The site on this HEPN domain-containing protein poses a mixed chemical problem: its helices and a neighbouring loop expose nonpolar side chains among many carboxylates. A binder has to cover the greasy patches while leaving each acid access to water or a polar partner. The binder here is a nanobody, numbered sequentially along its chain, as is the target. All structures and effects on binding are computed, with no experiment behind them.

Target sequence: MSDELWCLWLQRAKSNLARAEFGRPAPDILYEDLCFDAQQACEKSLKALMIYFNVEVPRTHSIGYILKLIDESGKVHVPEILKEAAILTDYAVTTRYPGDWEPINEDEYKQAVSLAQEVYKWVLSIIK

Starting nanobody: QVQLQESGGGLVQPGGSLRLSCAASGFTSHRTLFSWVRQAPGEGREWVSSIVWSEGYAFYAKSVKGRFTIARDNVKNTLYLLMDSLKSDDTAVYYCAKSSLLSYDEPDSWGQGTQVTVSS

Structure prediction before any mutation:
């Protein structure tokens, strides 16, 4: 009855983040797929925040566009350092077209996960 | 190898406008952040503005928000800083810098800089 919609989005974000954090338990798992999960965790975290504030949620994977809408809402100030997470948008494109992009290495993967973690933690600090 | 070359600096009066350019090569268009960073004489480096190259998402330091605009041209591989309402405090050498996720807290490539001087 009172499953808040933003709670469901946060559950999905946490699931994506957990998968990204688990890494490559098998050699067939690509960093591209884990970075896609990092992008999804970031996207869903921010969409949960929009729902919490009653801001209309766009149908997009663009982290930059979502961050812009959150700032324009006037409900909360996005810390400038978290705006760098907009770079994660490209990971939603990378997994769509195999072979079109340079391979993702382990160090890049770790940084992508770190950015998604920081966004998720920030959203939790706003939402209870 | 990444190469960055700034241009467009010069002497302007307070309230004036200026456009800086940064010709860039040897970078990938995705997973790349570009920044303008400035340094006044005897001062540390000050972040001015950044743009995520692929989607054009831009953000700014408080000191320049509303006066400066960062932009990029995907065809010419050129980064711009459009500076309006210039003040004497904006006098500095302006650097173009490139970051990736591996170095997003610290740029991995820098241009040589272009001097901007605001004085009457």
């Amino acid at each position: 009855m009172s499953d808040e919609l933003w709670c469901l989005w946060l559950q999905r974000a946490k699931s994506n983040l957990a998968r990204a954090e688990f890494g490559r338990p098998a050699p067939d798992i690509l960093y591209e797929d884990l970075c896609f999960d990092a992008q999804q965790a970031c996207e869903k975290s921010l969409k949960a925040l929009m729902i919490y504030f009653n801001v209309e949620v766009p149908r997009t994977h663009s982290i930059g566009y979502i961050l812009k809408l959150i700032d324009e809402s006037g409900k909360v100030h996005v810390p400038e350092i978290l705006k760098e997470a907009a770079i994660l948008t490209d990971y939603a494109v990378t997994t769509r077209y195999p072979g079109d992009w340079e391979p993702i290495n382990e160090d890049e993967y770790k940084q992508a996960v770190s950015l998604a973690q920081e966004v998720y933690k920030w959203v939790l600090s706003i939402i209870k | 190898q990444v190469q960055l070359q700034e241009s467009g600096g010069g002497l302007v009066q307070p309230g004036g406008s200026l456009r800086l350019s940064c010709a860039a090569s040897g970078f990938t268009s995705h997973r790349t952040l570009f920044s303008w960073v400035r340094q006044a004489p005897g001062e540390g480096r000050e972040w001015v503005s950044s743009i995520v190259w692929s989607e054009g998402y831009a953000f700014y330091a408080k000191s320049v928000k509303g006066r400066f605009t960062i932009a990029r041209d995907n065809v010419k591989n050129t980064l711009y800083l459009l500076m309006d309402s210039l003040k004497s405090d904006d006098t500095a050498v302006y650097y173009c810098a490139k970051s990736s996720l591996l170095s997003y807290d610290e740029p991995d490539s820098w241009g040589q800089g272009t001097q901007v001087t605001v004085s009457s």

Each round mutates the reference, meaning the best design so far.

## Round 1

H30F/S100K/S103L comes out ahead in the prediction and becomes the reference. Binder His30 lay against target Asp90, whereas Phe30 meets Val93, Thr94 and Trp101, a less polar patch suited to a phenyl ring. Neither serine had a steady partner. Now Lys100 forms a salt bridge with target Glu102, and Leu103 rests on target Glu84, Ile87 and Gln111, its backbone hydrogen-bonding to Gln111. Any of the three mutations may contribute.

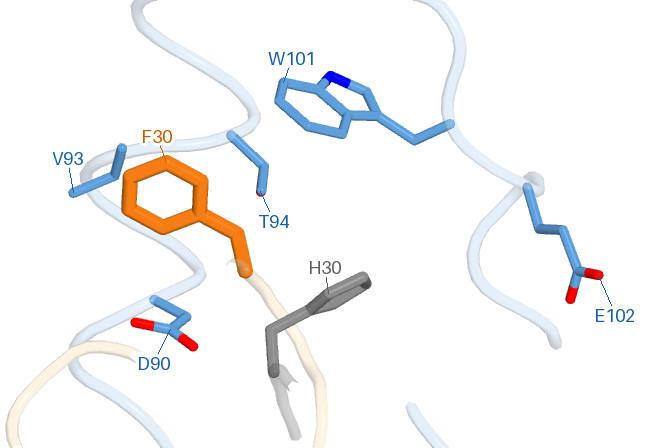
H30F, with the old side chain in gray, the new in orange, and target Asp90, Val93, Thr94 and Trp101 in blue. Only one of the repeated predictions is pictured each time, with dashes for its possible hydrogen bonds; some don't hold up in repeat predictions, and the text doesn't count them.

## Round 2

V52I/E55D/F59M is far inferior by the score, with no dependable binding mode. In the reference, binder Val52 and Phe59 cover target Ile87, while Glu55 hydrogen-bonds to target Ser62 and Thr89. A shorter aspartate might miss those hydroxyls, and methionine lacks the flat face of a ring.

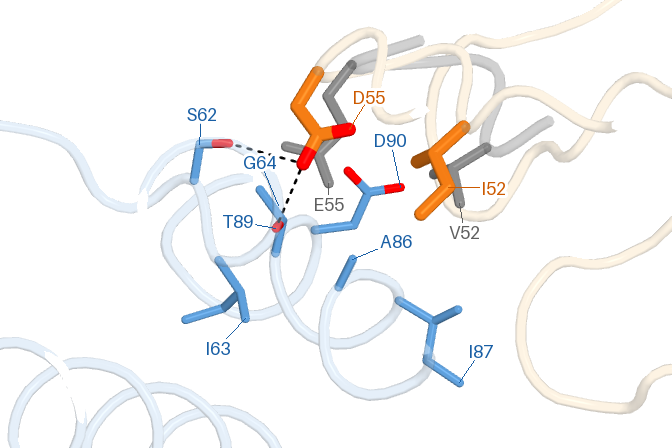
E55D and V52I near target Ser62, Ile87 and Thr89.

## Round 3

S54N/Y104P falls far behind in the prediction and cannot be placed reliably. Binder Ser54 had hydrogen-bonded to target Asp90, and Tyr104 to target Glu84. Proline removes the phenol and restricts the backbone, which could distort CDR3.

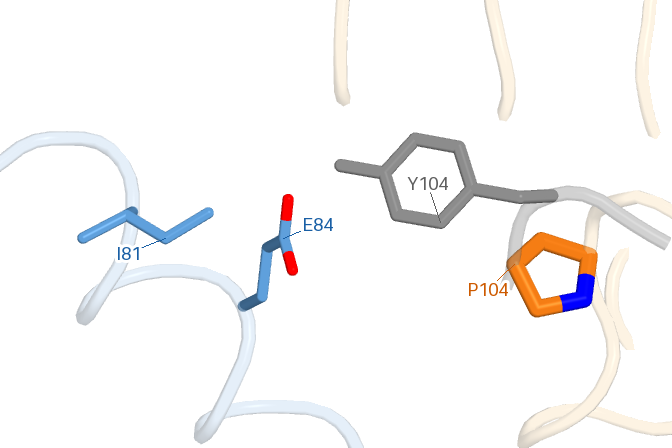
Y104P beside target Ile81 and Glu84.

## Round 4

With E55F/K100H/Y104R, the design is far inferior by the score and its position is uncertain. Phenylalanine cannot reproduce the side-chain hydrogen bonds of binder Glu55. Histidine, mostly neutral, is probably a poor substitute for lysine opposite target Glu102.

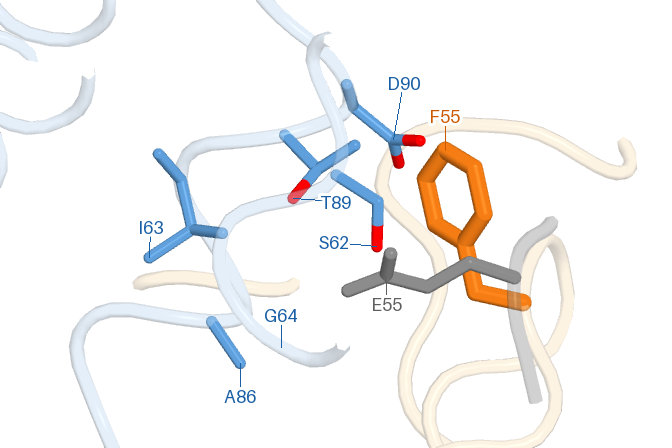
E55F near target Ser62, Thr89 and Asp90.

## Round 5

L33T/V52D/Y57F lands far behind in the prediction, without a trustworthy pose. Binder Leu33 had no steady target contact, and Tyr57 lay on target Gly64 and Ala86. Asp52 is a plausible culprit, bringing charge where valine touched the hydrocarbon of target Ile87, but it is not tested alone.

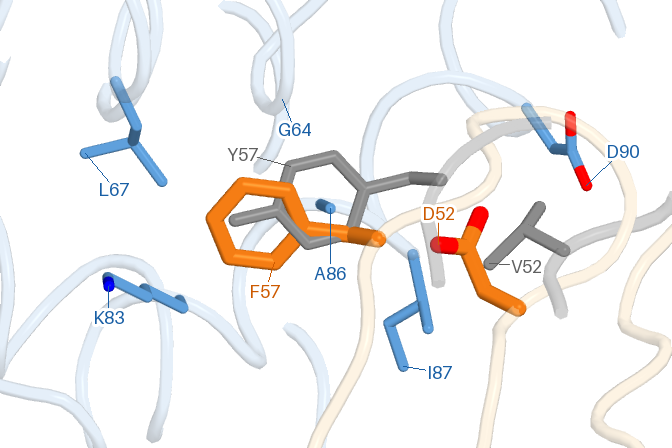
Y57F and V52D with target Gly64, Ala86, Ile87 and Asp90.

## Round 6

V52I/Y104F is inferior by the score. The larger Ile52 reaches target Ala86 as well as Ile87, but binder Phe59 loses its own contact with Ile87. Phe104 gives up tyrosine's hydrogen bond and packing with target Glu84 and finds no steady replacement. Either loss could matter.

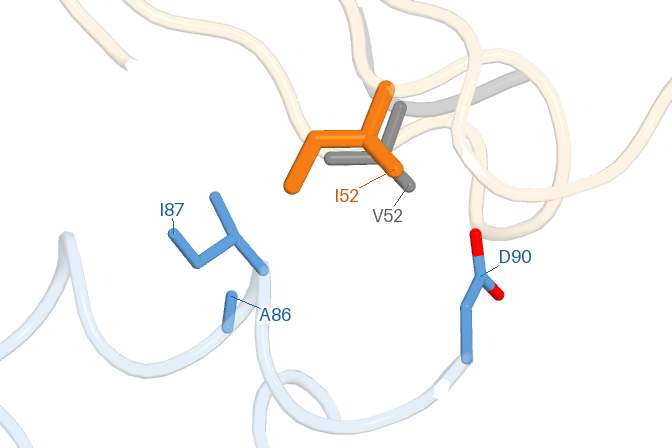
V52I beside target Ala86, Ile87 and Asp90.

## Round 7

S54K/E55D/L103V comes out far behind in the prediction. Lysine might seem a natural partner for target Asp90, yet no credible complex emerges. Shortening binder residues 55 and 103 may withdraw them from target Thr89 and Ile87, respectively.

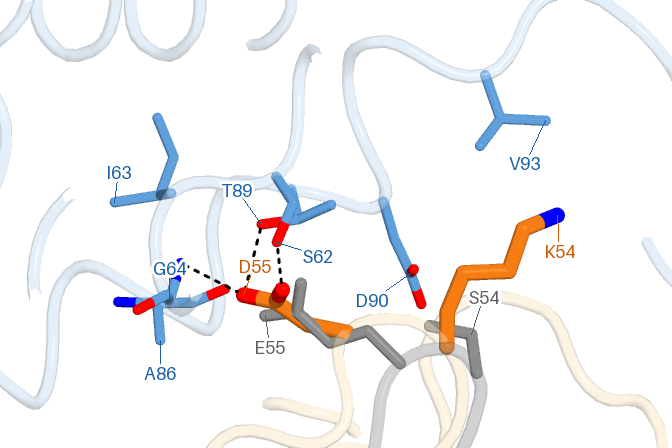
E55D and S54K near target Ser62, Thr89 and Asp90.

## Round 8

Y57D/F59L/L102V is far inferior by the score, leaving the geometry unresolved. It removes the binder rings that covered target Gly64, Ala86, Glu84 and Ile87, and trims the leucine beside target Asp107 and Gln111. Lost packing is a likely cause.

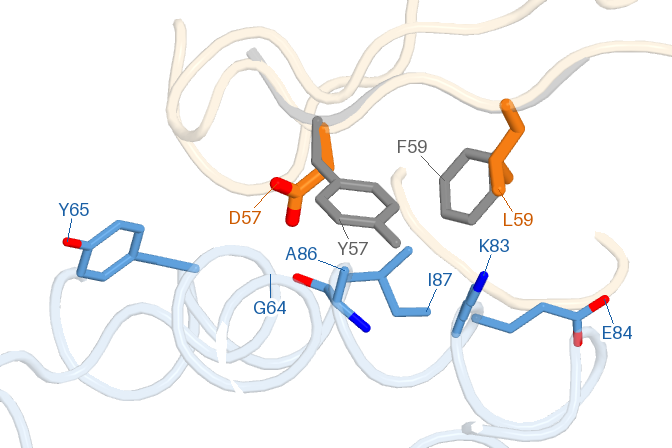
F59L and Y57D laid onto the earlier design's pose, with target Gly64, Glu84, Ala86 and Ile87.

## Round 9

R31Y/E55Y/L101M drops far behind in the prediction and has no reliable placement. Binder Arg31 had paired with target Glu108 and hydrogen-bonded to the Glu102 backbone, and tyrosine cannot supply its charge. The other mutations may disturb the fit at target Thr89 and Ile87.

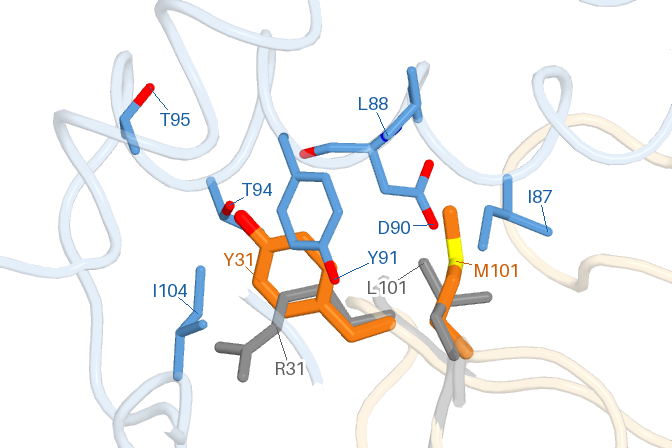
R31Y and L101M laid onto the earlier design's pose, with target Ile87, Asp90, Tyr91 and Ile104.

## Round 10

F30M/L103W proves far inferior by the score, and its contacts cannot be read with confidence. Methionine removes the ring facing target Trp101, while tryptophan may be too bulky for leucine's place by target Ile87 and Gln111.

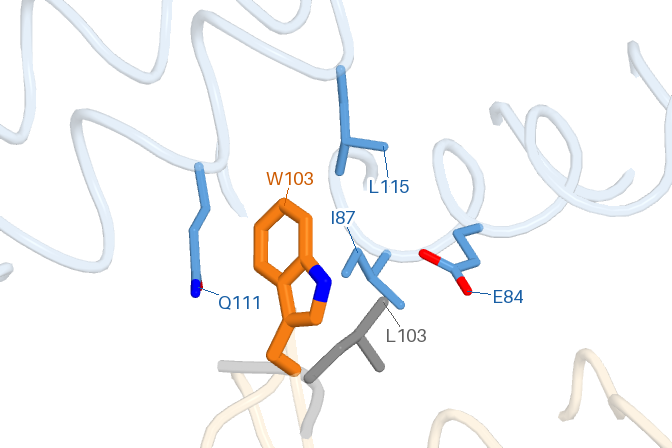
L103W among target Glu84, Ile87, Gln111 and Leu115.

## Round 11

T28S/R31K/Y104F comes out about level in the prediction, so the reference stays. The pose shifts, and Ser28 loses threonine's faint touch on target Trp101. Lys31 retains the salt bridge to target Glu108 but not the bond to the Glu102 backbone, suggesting that charge matters most here. Phe104 moves from target Glu84 to Ser114 and Leu115, so the tyrosine hydroxyl appears dispensable in this setting.

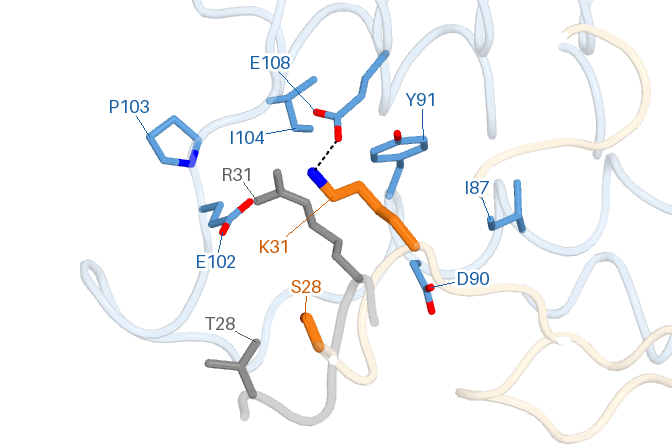
R31K and T28S with target Asp90, Tyr91, Glu102 and Glu108.

## Round 12

F30G/V52S/K100S is far inferior by the score, with no convincing docked arrangement. The smaller residues presumably forfeit packing on target Val93, Trp101 and Ile87, and serine cannot form a salt bridge with target Glu102.

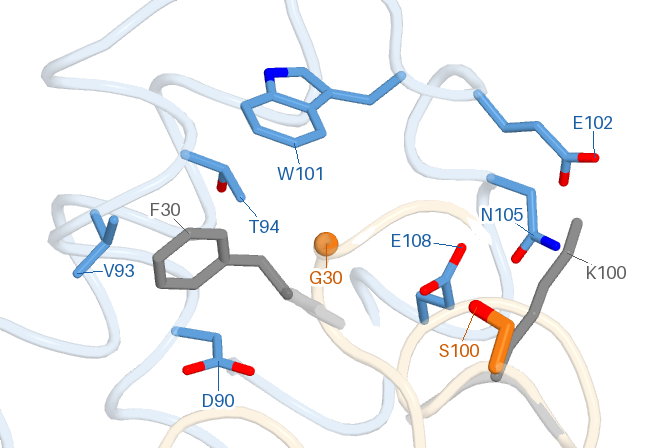
F30G and K100S laid onto the earlier design's pose, with target Val93, Trp101 and Glu102.

## Round 13

S54Y/Y57F is superior by the score and becomes the reference. Tyr54 exchanges serine's hydrogen bond to target Asp90 for packing on Asp90 and Val93. Phe57 still covers target Gly64 and Ala86 and also meets Lys83, while binder Glu55 regains a bond to the Gly64 backbone. Broader ring coverage may explain the gain. Y57F also appeared in round 5, which points suspicion toward its companions there.

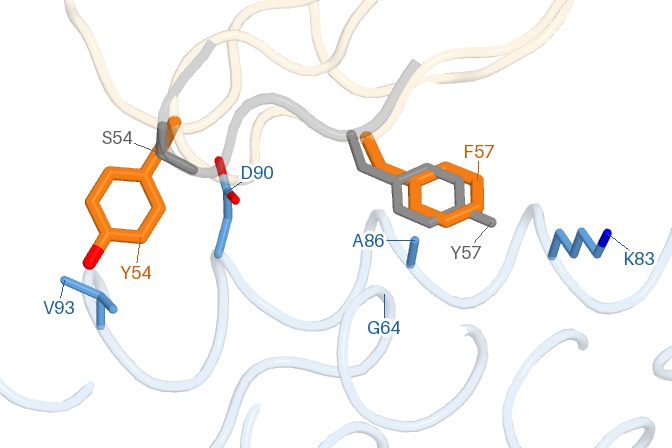
Y57F and S54Y with target Gly64, Lys83, Ala86, Asp90 and Val93.

## Round 14

T28Q/E55S comes out far behind in the prediction. Gln28 reaches target Trp101, where threonine had no steady contact. Ser55, however, only grazes target Asp90, abandoning glutamate's hydrogen bonds to target Ser62, Thr89 and Gly64. That unreplaced network probably accounts for the drop.

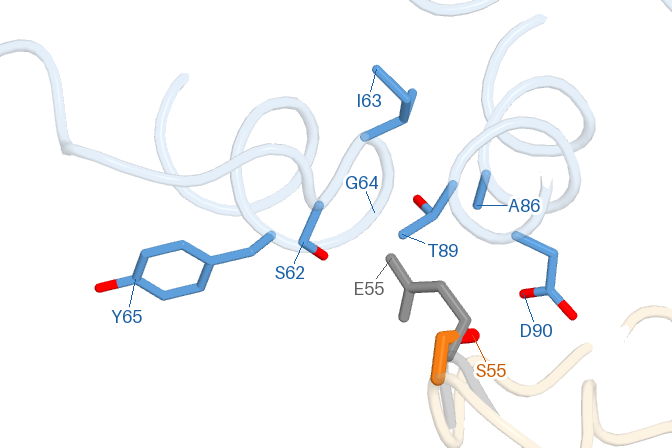
E55S near target Ser62, Gly64, Thr89 and Asp90.

## Round 15

T28Q/V52T/E55S comes out ahead in the prediction and is carried forward. Only V52T separates it from round 14, so that mutation makes the difference in this background. Thr52, like valine, merely brushes target Ile87 and Asp90, and its own contacts do not explain the reversal.

The change shows in its neighbours. Ser55 now sits on target Thr89 and hydrogen-bonds to Asp90 through both side chain and backbone. The backbones of binder Tyr54 and Leu101 gain bonds to target Asp90 and Tyr91, respectively, although binder Arg31 loses its bond to Asp90. Threonine, shaped like valine but polar, may help CDR2 settle around the carboxylate.

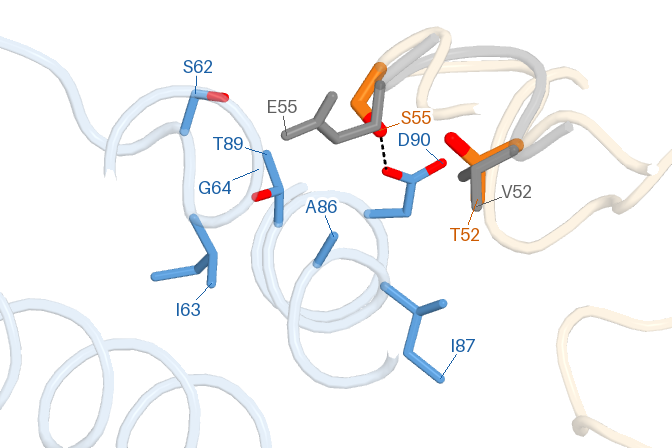
E55S and V52T with target Ile87, Thr89 and Asp90.

## Round 16

S29P/D105I/E106S is inferior by the score and is set aside. Pro29 gains contact with target Trp101, while binder positions 105 and 106 have no steady partner before or after. The backbone bonds from binder Tyr54 and Ser55 to target Asp90, and from Leu101 to target Tyr91, disappear. Binder Arg31 recovers its bond to Asp90, but the rearrangement seems to cost more than it returns.

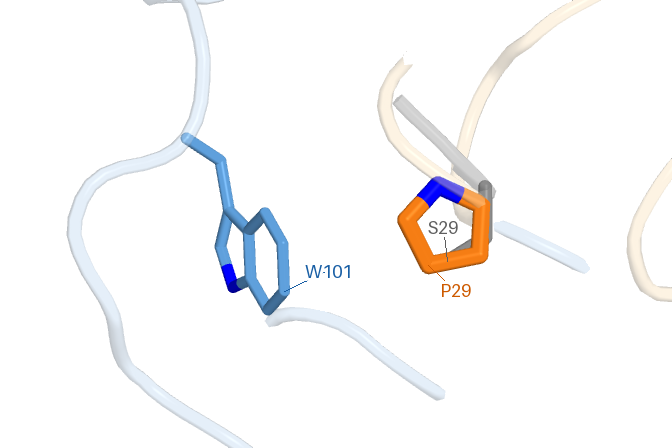
S29P beside target Trp101.

## What the target wants

The best design is that of round 15, which carries T28Q/H30F/V52T/S54Y/E55S/Y57F/S100K/S103L. It is far superior to the start by the score, and its interface is predicted with confidence.

Final nanobody: QVQLQESGGGLVQPGGSLRLSCAASGFQSFRTLFSWVRQAPGEGREWVSSITWYSGFAFYAKSVKGRFTIARDNVKNTLYLLMDSLKSDDTAVYYCAKSKLLLYDEPDSWGQGTQVTVSS

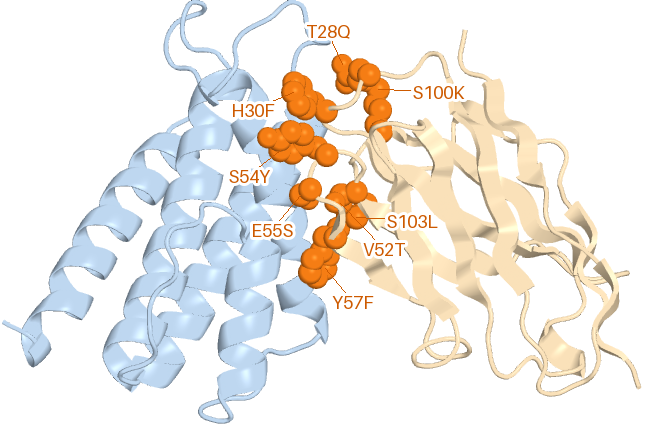
The whole final complex, with the target pale blue, the binder pale orange and side chains that differ from the start as orange spheres.

The predictions favor aromatic rings at binder positions 30 and 54 around target Val93, at 57 over target Gly64 and Ala86, and at 59 on target Ile87, which binder Leu101 and Leu103 also cover. They favor positive side chains at binder 31 and 100, opposite target Glu108 and Glu102. Binder position 55 appears to need satisfied hydrogen bonds, either from glutamate reaching target Ser62 and Thr89 or from serine, accompanied by Thr52, engaging target Asp90.

Designs fare worse in the predictions when they strip these rings or positive charges, put aspartate at binder 52, 55 or 57, resize Leu103, or introduce proline at 29 or 104. Those mutations all come in combinations, so each warning is an inference, and a side chain that looks poor in one setting may succeed beside a different neighbour.